Substitutions in a nanobody designed against an I36 peptidase inhibitor

The target was a peptidase inhibitor of family I36 from Actinomycetes, or possibly one domain of it.

Target sequence: MAATLAFAATPALASSGVKVSGWYDSCNGSSSPGCLYYSPNGTGGIYVSNKYISNLSGEEFVYGAGDGLPVRNNAASIGNNTTNCGSTTWVNINAGGDWNWTPSGRGGNLTSPGLRNNEASFDPKASCS

Starting nanobody, numbered sequentially rather than by an antibody scheme: QVQLAETGGGLVQPGGARTLSCAASESISSFTEVGWYRQAPGKPRELVAEIDSDGTTKYGDSLKGRFTISRDNAANTVNLQMNNLAPEDTALYYCNAEKIRAGGGLEYWGQGTQVTVSS

Structure prediction before any mutation:
Amino acid sequence: MAATLAFAATPALASSGVKVSGWYDSCNGSSSPGCLYYSPNGTGGIYVSNKYISNLSGEEFVYGAGDGLPVRNNAASIGNNTTNCGSTTWVNINAGGDWNWTPSGRGGNLTSPGLRNNEASFDPKASCS
Amino acid sequence: QVQLAETGGGLVQPGGARTLSCAASESISSFTEVGWYRQAPGKPRELVAEIDSDGTTKYGDSLKGRFTISRDNAANTVNLQMNNLAPEDTALYYCNAEKIRAGGGLEYWGQGTQVTVSS
Repeated sequence: MAATLAFAATPALASSGVKVSGWYDSCNGSSSPGCLYYSPNGTGGIYVSNKYISNLSGEEFVYGAGDGLPVRNNAASIGNNTTNCGSTTWVNINAGGDWNWTPSGRGGNLTSPGLRNNEASFDPKASCS
Repeated sequence: QVQLAETGGGLVQPGGARTLSCAASESISSFTEVGWYRQAPGKPRELVAEIDSDGTTKYGDSLKGRFTISRDNAANTVNLQMNNLAPEDTALYYCNAEKIRAGGGLEYWGQGTQVTVSS
């Protein structure tokens, strides 16, 4: 009796960051170091934060498109209002899984693969010099 | 507090050559990527060349064959050799470096060095 289980060869875990950057961004003039936008190109409703958010399910966009909608899985773009940090968003809560980052003073569209309205945690100061 | 310093700019005649150097305040091997960008007045900043930690290079589409990026670990510099310069190469040339680590990325810029091509 030899029950050899069929198995799919799975590649080693690859959780890597993809840089997104397309414009200079100030989080709509907020004093907060980072933000997520409901719409592409830094437009639509905005969520701002001065701290790491381990779970975006409890957060909502305000003003503009998407006002009142949960931020989790609904952000299309990210803004970084710092002078010396990278801002990061992740597909899973607790900074888990694939991620996009944007350099200080920049904004970027959160795009495929892996980050298509599929963000669950956010750190506006994920990596600081 | 990473600092990048560009040197080697100045006036050069058309058809001339020039080497730009980027020095870093820490080992250049600590960056995942180091590169050169340029910006002429009224134009967007554009990639000139970049070299990653493996030595793999990438060049802006119109610049292959005339420009060469290289790493000099002994001098702790990343150098840009520019040949057959033309007036359209006149720009402010910036060194750029990136560090990527789990959950975060960082980007650094130098202050730039001016290259001016005129007769």

All structures and outcomes here were predicted rather than measured, and real binding may differ.

1. The first candidate, V34M/I100L, ranked worse than the starting design, which stayed the running best. In the binder's CDR3 loop, Ile100 had rested against the target's Trp99 and Trp101, while Val34 in CDR1 had no consistent contact. Leucine branches differently and may have fitted those rings less well, but the candidate had no reliable pose to show it.

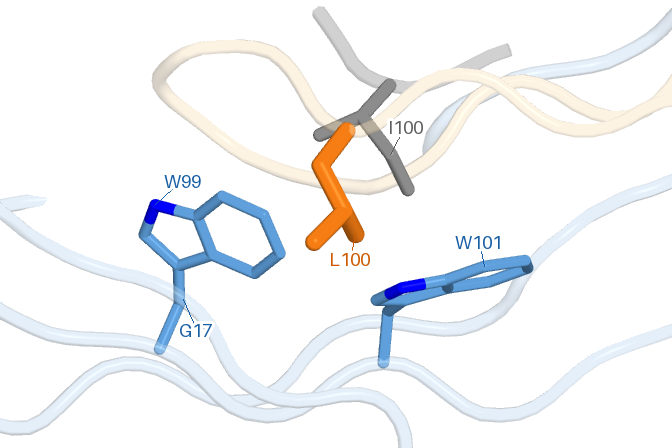
I100L is shown near target Gly17, Trp99 and Trp101, with the old side chain gray, the new one orange and target residues blue. Only one of the repeated predictions is pictured each time, with dashes for its possible hydrogen bonds; some don't hold up in repeat predictions, and the text doesn't count them.

2. L106V/E107Y was predicted to diminish binding greatly. Binder Leu106 had lain against target Cys85, Ser127, Cys128 and Ser129, and binder Glu107 had formed salt bridges with target Lys19 and Arg106. Shortening one side chain and neutralizing the other could each explain why no convincing complex emerged.

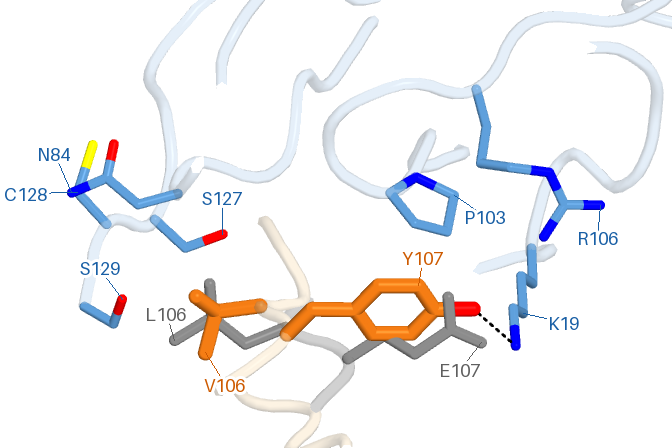
L106V/E107Y is shown with target residues including Lys19, Arg106 and Ser127 to Ser129.

3. The calculation favored A102R/G103R, which became the running best. Binder residue 102 only grazed target Trp99, before and after. At binder position 103, arginine kept the backbone hydrogen bond to target Thr88 and added packing against Trp90 and a salt bridge with Asp123. Its long chain and charged tip suit a ring beside an acid, making it the likelier contributor, though it was not tested alone. Binder Arg101 also gained a hydrogen bond to the backbone of target Cys128.

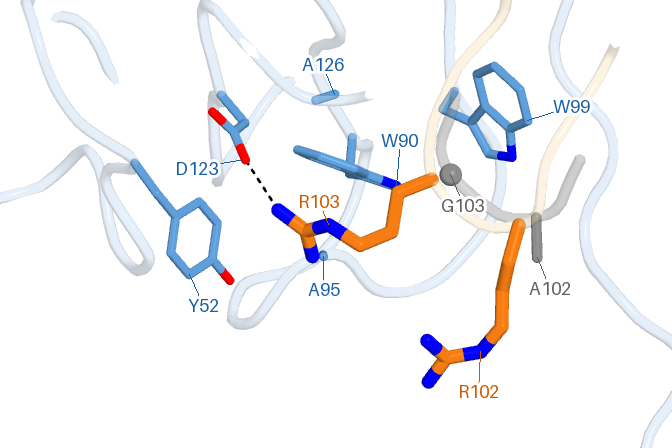
A102R/G103R appears beside target Trp90, Trp99, Asp123 and their neighbors.

4. R103N/L106V was expected to reduce affinity. The short, neutral asparagine only brushed the target around Thr88 and Trp90, giving up the hydrogen bond, close packing and salt bridge of binder Arg103. Valine still lay against target Ser127 to Ser129, although it lost Cys85, so the contacts pointed mainly to the missing arginine.

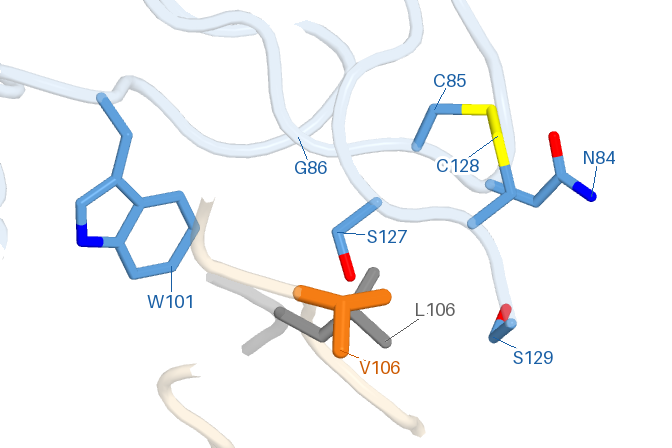
L106V is shown with target residues including Cys85 and Ser127 to Ser129.

5. With R103M/G104I, the design ranked far worse and could not be placed reliably on the target. Methionine is long but uncharged, so it could not replace the salt bridge to target Asp123. Binder Gly104 had skimmed target Thr88, Trp99 and Ser127, and a branched side chain there may have crowded the surface or strained the loop.

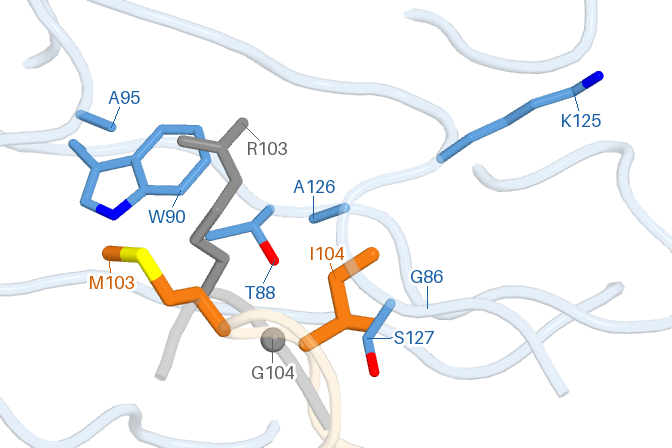
R103M/G104I is laid onto the earlier design's pose, near target Thr88, Trp90 and Ser127.

6. V34M/E98T/K99R/R101T was predicted to be helpful, and all four substitutions were carried forward. Binder residue 98 exchanged packing and a salt bridge with target Lys19 for packing against target Trp101. Binder Thr101 lost arginine's bond to the backbone of target Cys128, but kept a hydrogen bond to Ser127 and now packed there too. The backbone of binder Gly104 bonded to the same serine. Binder positions 34 and 99 had no steady contact either way, so the compact threonines plausibly improved the fit, though neither was isolated.

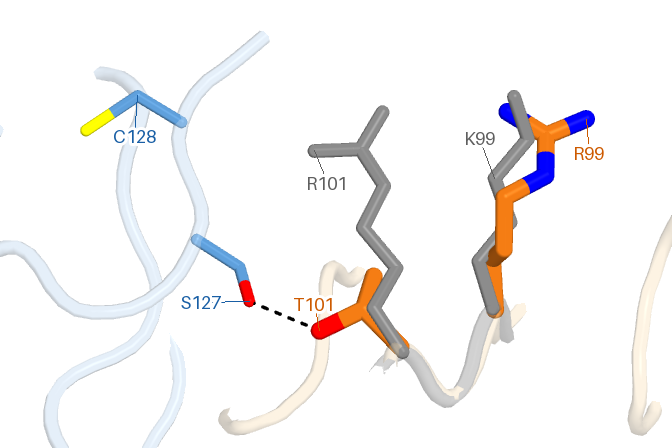
K99R/R101T is shown with target Ser127 and Cys128.

7. R103D/L106F was strongly disfavored by the calculation. Aspartate, probably repelled by target Asp123, kept none of arginine's contacts, and phenylalanine left the target's Ser127 to Ser129 stretch, merely grazing its Trp101. The binder shifted, losing the hydrogen bonds from its Thr101 and Gly104 to target Ser127. New contacts, including a salt bridge from binder Glu33 to target Lys19, evidently did not compensate.

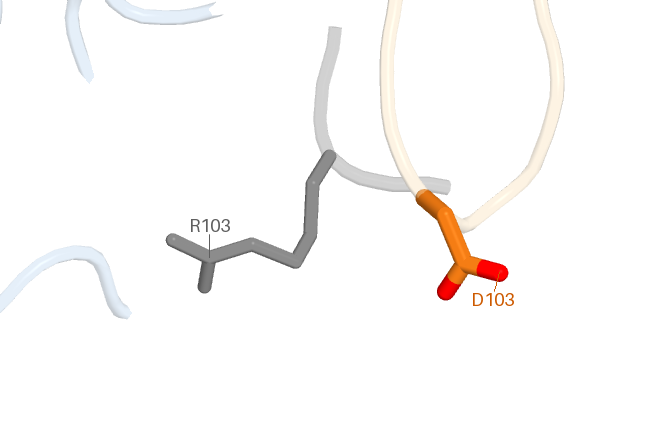
R103D is shown with the old binder laid onto the new pose and no target residue near enough to draw.

8. I100V/Y108K was expected to reduce affinity sharply. Valine still met target Trp99 and Trp101, and lysine, like the tyrosine before it, hardly touched the target. The losses lay elsewhere, as binder Thr101 and Gly104 gave up their hold on target Ser127. That suggested a change in how CDR3 sat, since contacts at the substituted positions did little to explain so large a drop.

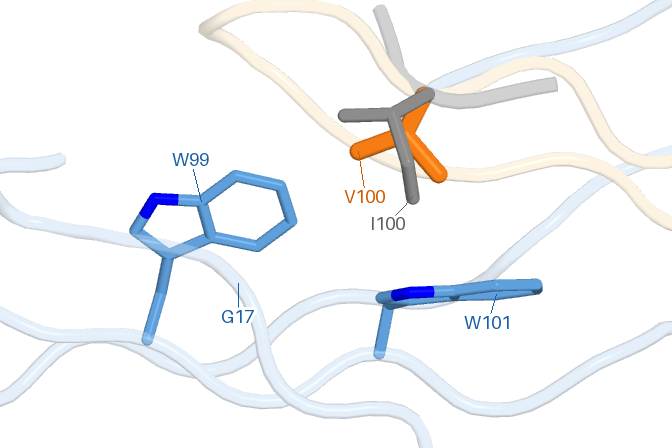
I100V appears beside target Gly17, Trp99 and Trp101.

9. A related candidate, I100V/Y108L, ranked worse than the running best. Valine kept target Trp99 but lost Trp101, which binder Glu107 now met, and leucine only brushed target Ser129. Binder Thr101 and Arg103 lost some packing, and Gly104 lost its hydrogen bond. Valine may have been too small to support the loop, though both candidates carrying it also changed binder Tyr108.

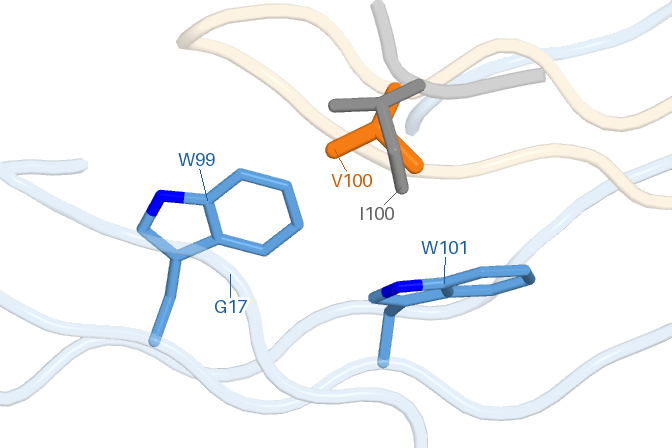
I100V in this candidate is drawn with target Gly17, Trp99 and Trp101.

10. D52N/T98I/L106Y/E107Q was predicted to be very harmful, and it yielded no dependable pose. Glutamine removed the charge that binder Glu107 had offered target Lys19 and Arg106. Tyrosine added bulk beside target Ser127 to Ser129, as did isoleucine beside target Trp101. Binder Asp52 in CDR2 had made no steady contact, and the individual effects could not be separated.

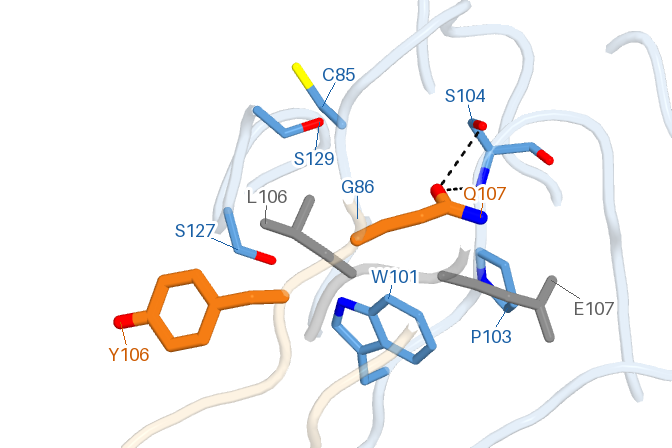
L106Y/E107Q is shown with target residues including Trp101, Pro103, Ser127 and Ser129.

11. R103K/G105S ranked far worse, also without a reliable pose. Lysine keeps the positive charge but lacks arginine's flat guanidinium group, which may have mattered beside target Trp90 and Asp123. Alternatively, even serine may have been too much at binder position 105, where glycine had passed close to target Gly86, Trp99, Trp101 and Ser127.

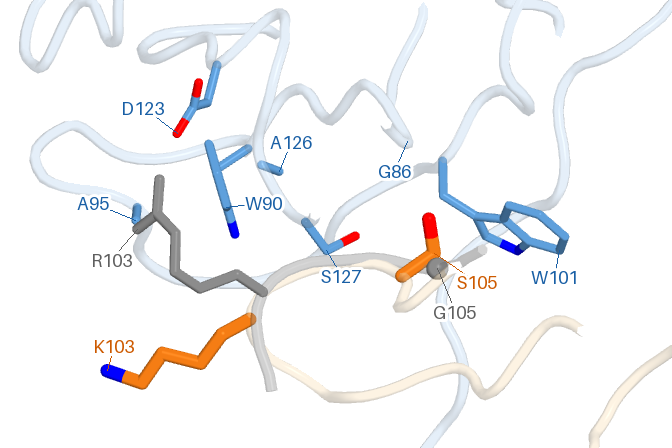
R103K/G105S appears among target residues including Gly86, Trp90, Trp101 and Asp123.

12. The calculation disfavored R103W/G104W. Binder Trp103 lost all of arginine's contacts and only grazed target Trp99, while binder Trp104 settled against target Ser127. The pose moved, perhaps to accommodate the large rings, and binder Thr101 and Leu106 came away from that serine. Gains elsewhere, including salt bridges from binder Glu33 and Glu50 to target Lys19, apparently fell short.

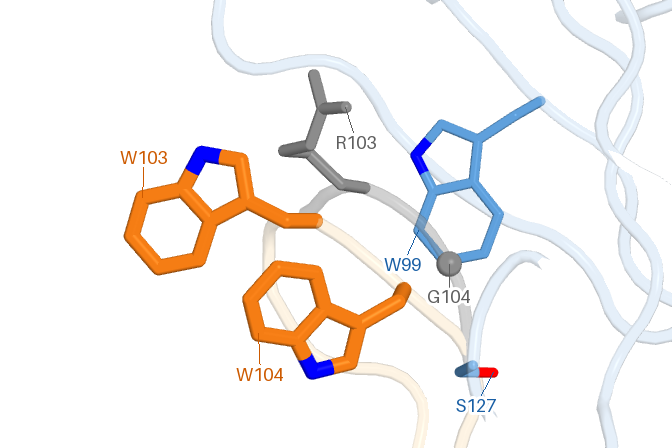
R103W/G104W is shown near target Trp99 and Ser127, with the old binder laid onto the new pose.

13. S53Q/I100L was predicted to boost binding and became the running best. Leucine lay against target Gly17 and Trp101, where isoleucine had met Trp99 and Trp101, and binder position 53 remained without steady contact. Target Lys19 switched its salt bridge from binder Glu107 to Glu33. Met34 and Leu100 had ranked worse together in the first candidate, so their effect may have depended on the surrounding binder sequence, or Gln53 may have helped indirectly.

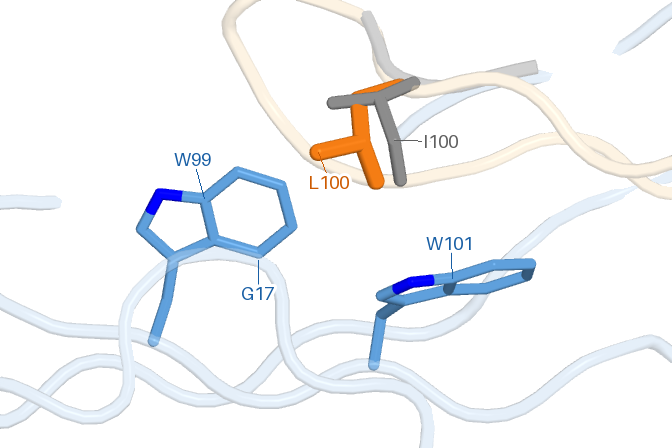
I100L is drawn with target Gly17, Trp99 and Trp101.

14. A large loss of affinity was expected from T98D/T101Y/R103D/G105F, which found no convincing placement. It put one acid by target Trp101 and another where binder Arg103 had paired with target Asp123. It also replaced two small residues near target Ser127 with aromatic ones. Charge repulsion and crowding were both plausible causes.

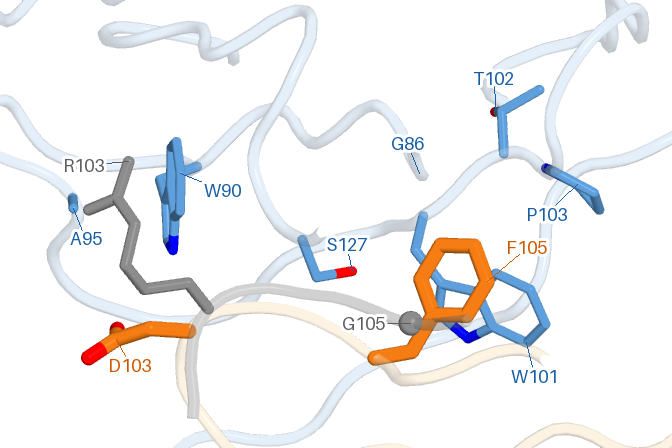
R103D/G105F is shown with target residues including Gly86, Trp90, Trp101 and Ser127.

15. E33D/D52S was expected to enhance affinity, and both substitutions joined the running best. Binder Asp33 kept the salt bridge to target Lys19, while binder position 52 had no consistent contact with either side chain. A shorter acid might hold the lysine with less loss of flexibility, but the unchanged contacts did not explain the gain.

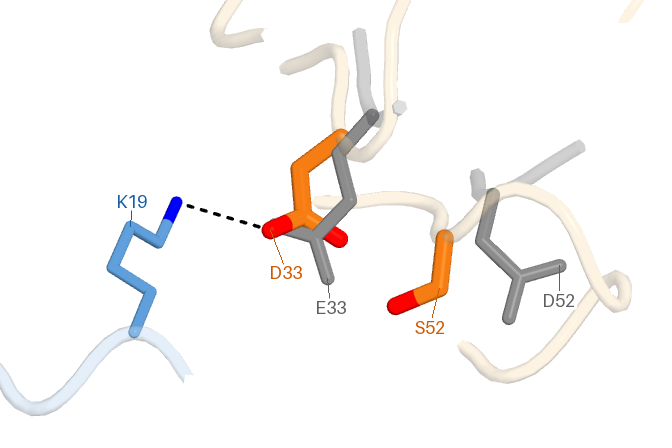
E33D/D52S appears with target Lys19.

16. E50R/L100Y/G104N/L106T ranked far worse and had no trustworthy pose. In the running best, Glu50 of CDR2 also formed a salt bridge with target Lys19, so arginine probably turned attraction into repulsion. The other substitutions enlarged binder residues 100 and 104 near target Trp99 and Trp101, and made binder residue 106 smaller and more polar. Any of them could have contributed.

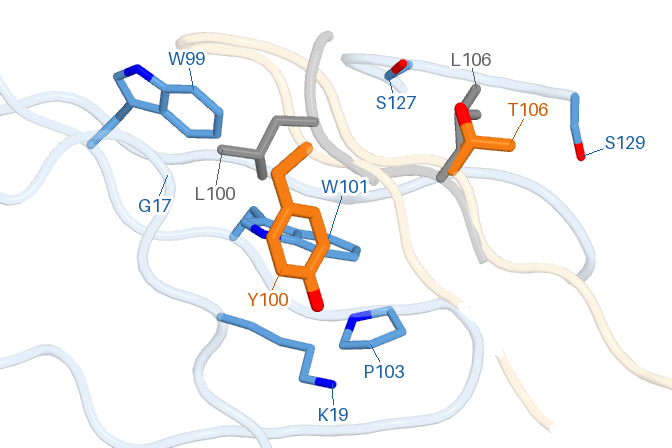
L100Y/L106T is laid onto the earlier design's pose, near target Gly17, Trp99, Trp101, Ser127 and Ser129.

The best design overall was candidate 15, which ranked far better than the start and had a confidently predicted interface. It carried E33D/V34M/D52S/S53Q/E98T/K99R/I100L/R101T/A102R/G103R.

Its sequence was: QVQLAETGGGLVQPGGARTLSCAASESISSFTDMGWYRQAPGKPRELVAEISQDGTTKYGDSLKGRFTISRDNAANTVNLQMNNLAPEDTALYYCNATRLTRRGGLEYWGQGTQVTVSS

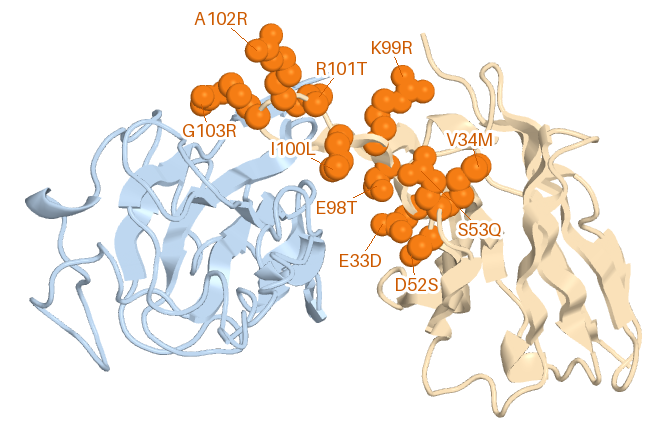
The whole final complex is shown with the target pale blue, the binder pale orange and side chains that differ from the start as orange spheres.

So what did this target want from a binder? The predictions favored an interface carried mostly by CDR3. At binder position 103 they favored arginine, which lay against target Trp90 and Ala126, paired with Asp123 and bonded through its backbone to Thr88. They favored medium-sized aliphatic side chains at binder positions 100 and 106, with one leucine on target Gly17, Trp99 and Trp101 and the other on Ser127 to Ser129. Compact threonines at binder positions 98 and 101 met target Trp101 and Ser127, respectively.

Around that core, the predictions favored acids facing the target's positive charges: binder Asp33 and Glu50 at target Lys19, and binder Glu107 at target Arg106. The binder's framework Arg45 added a backbone hydrogen bond to target Tyr24.

The calculation disfavored every candidate that replaced binder Arg103 or Leu106, added a side chain at Gly104 or Gly105, removed the acid at position 50 or 107, or paired Val100 with a change at 108. These substitutions always came in groups, so they are patterns to avoid rather than separately established causes.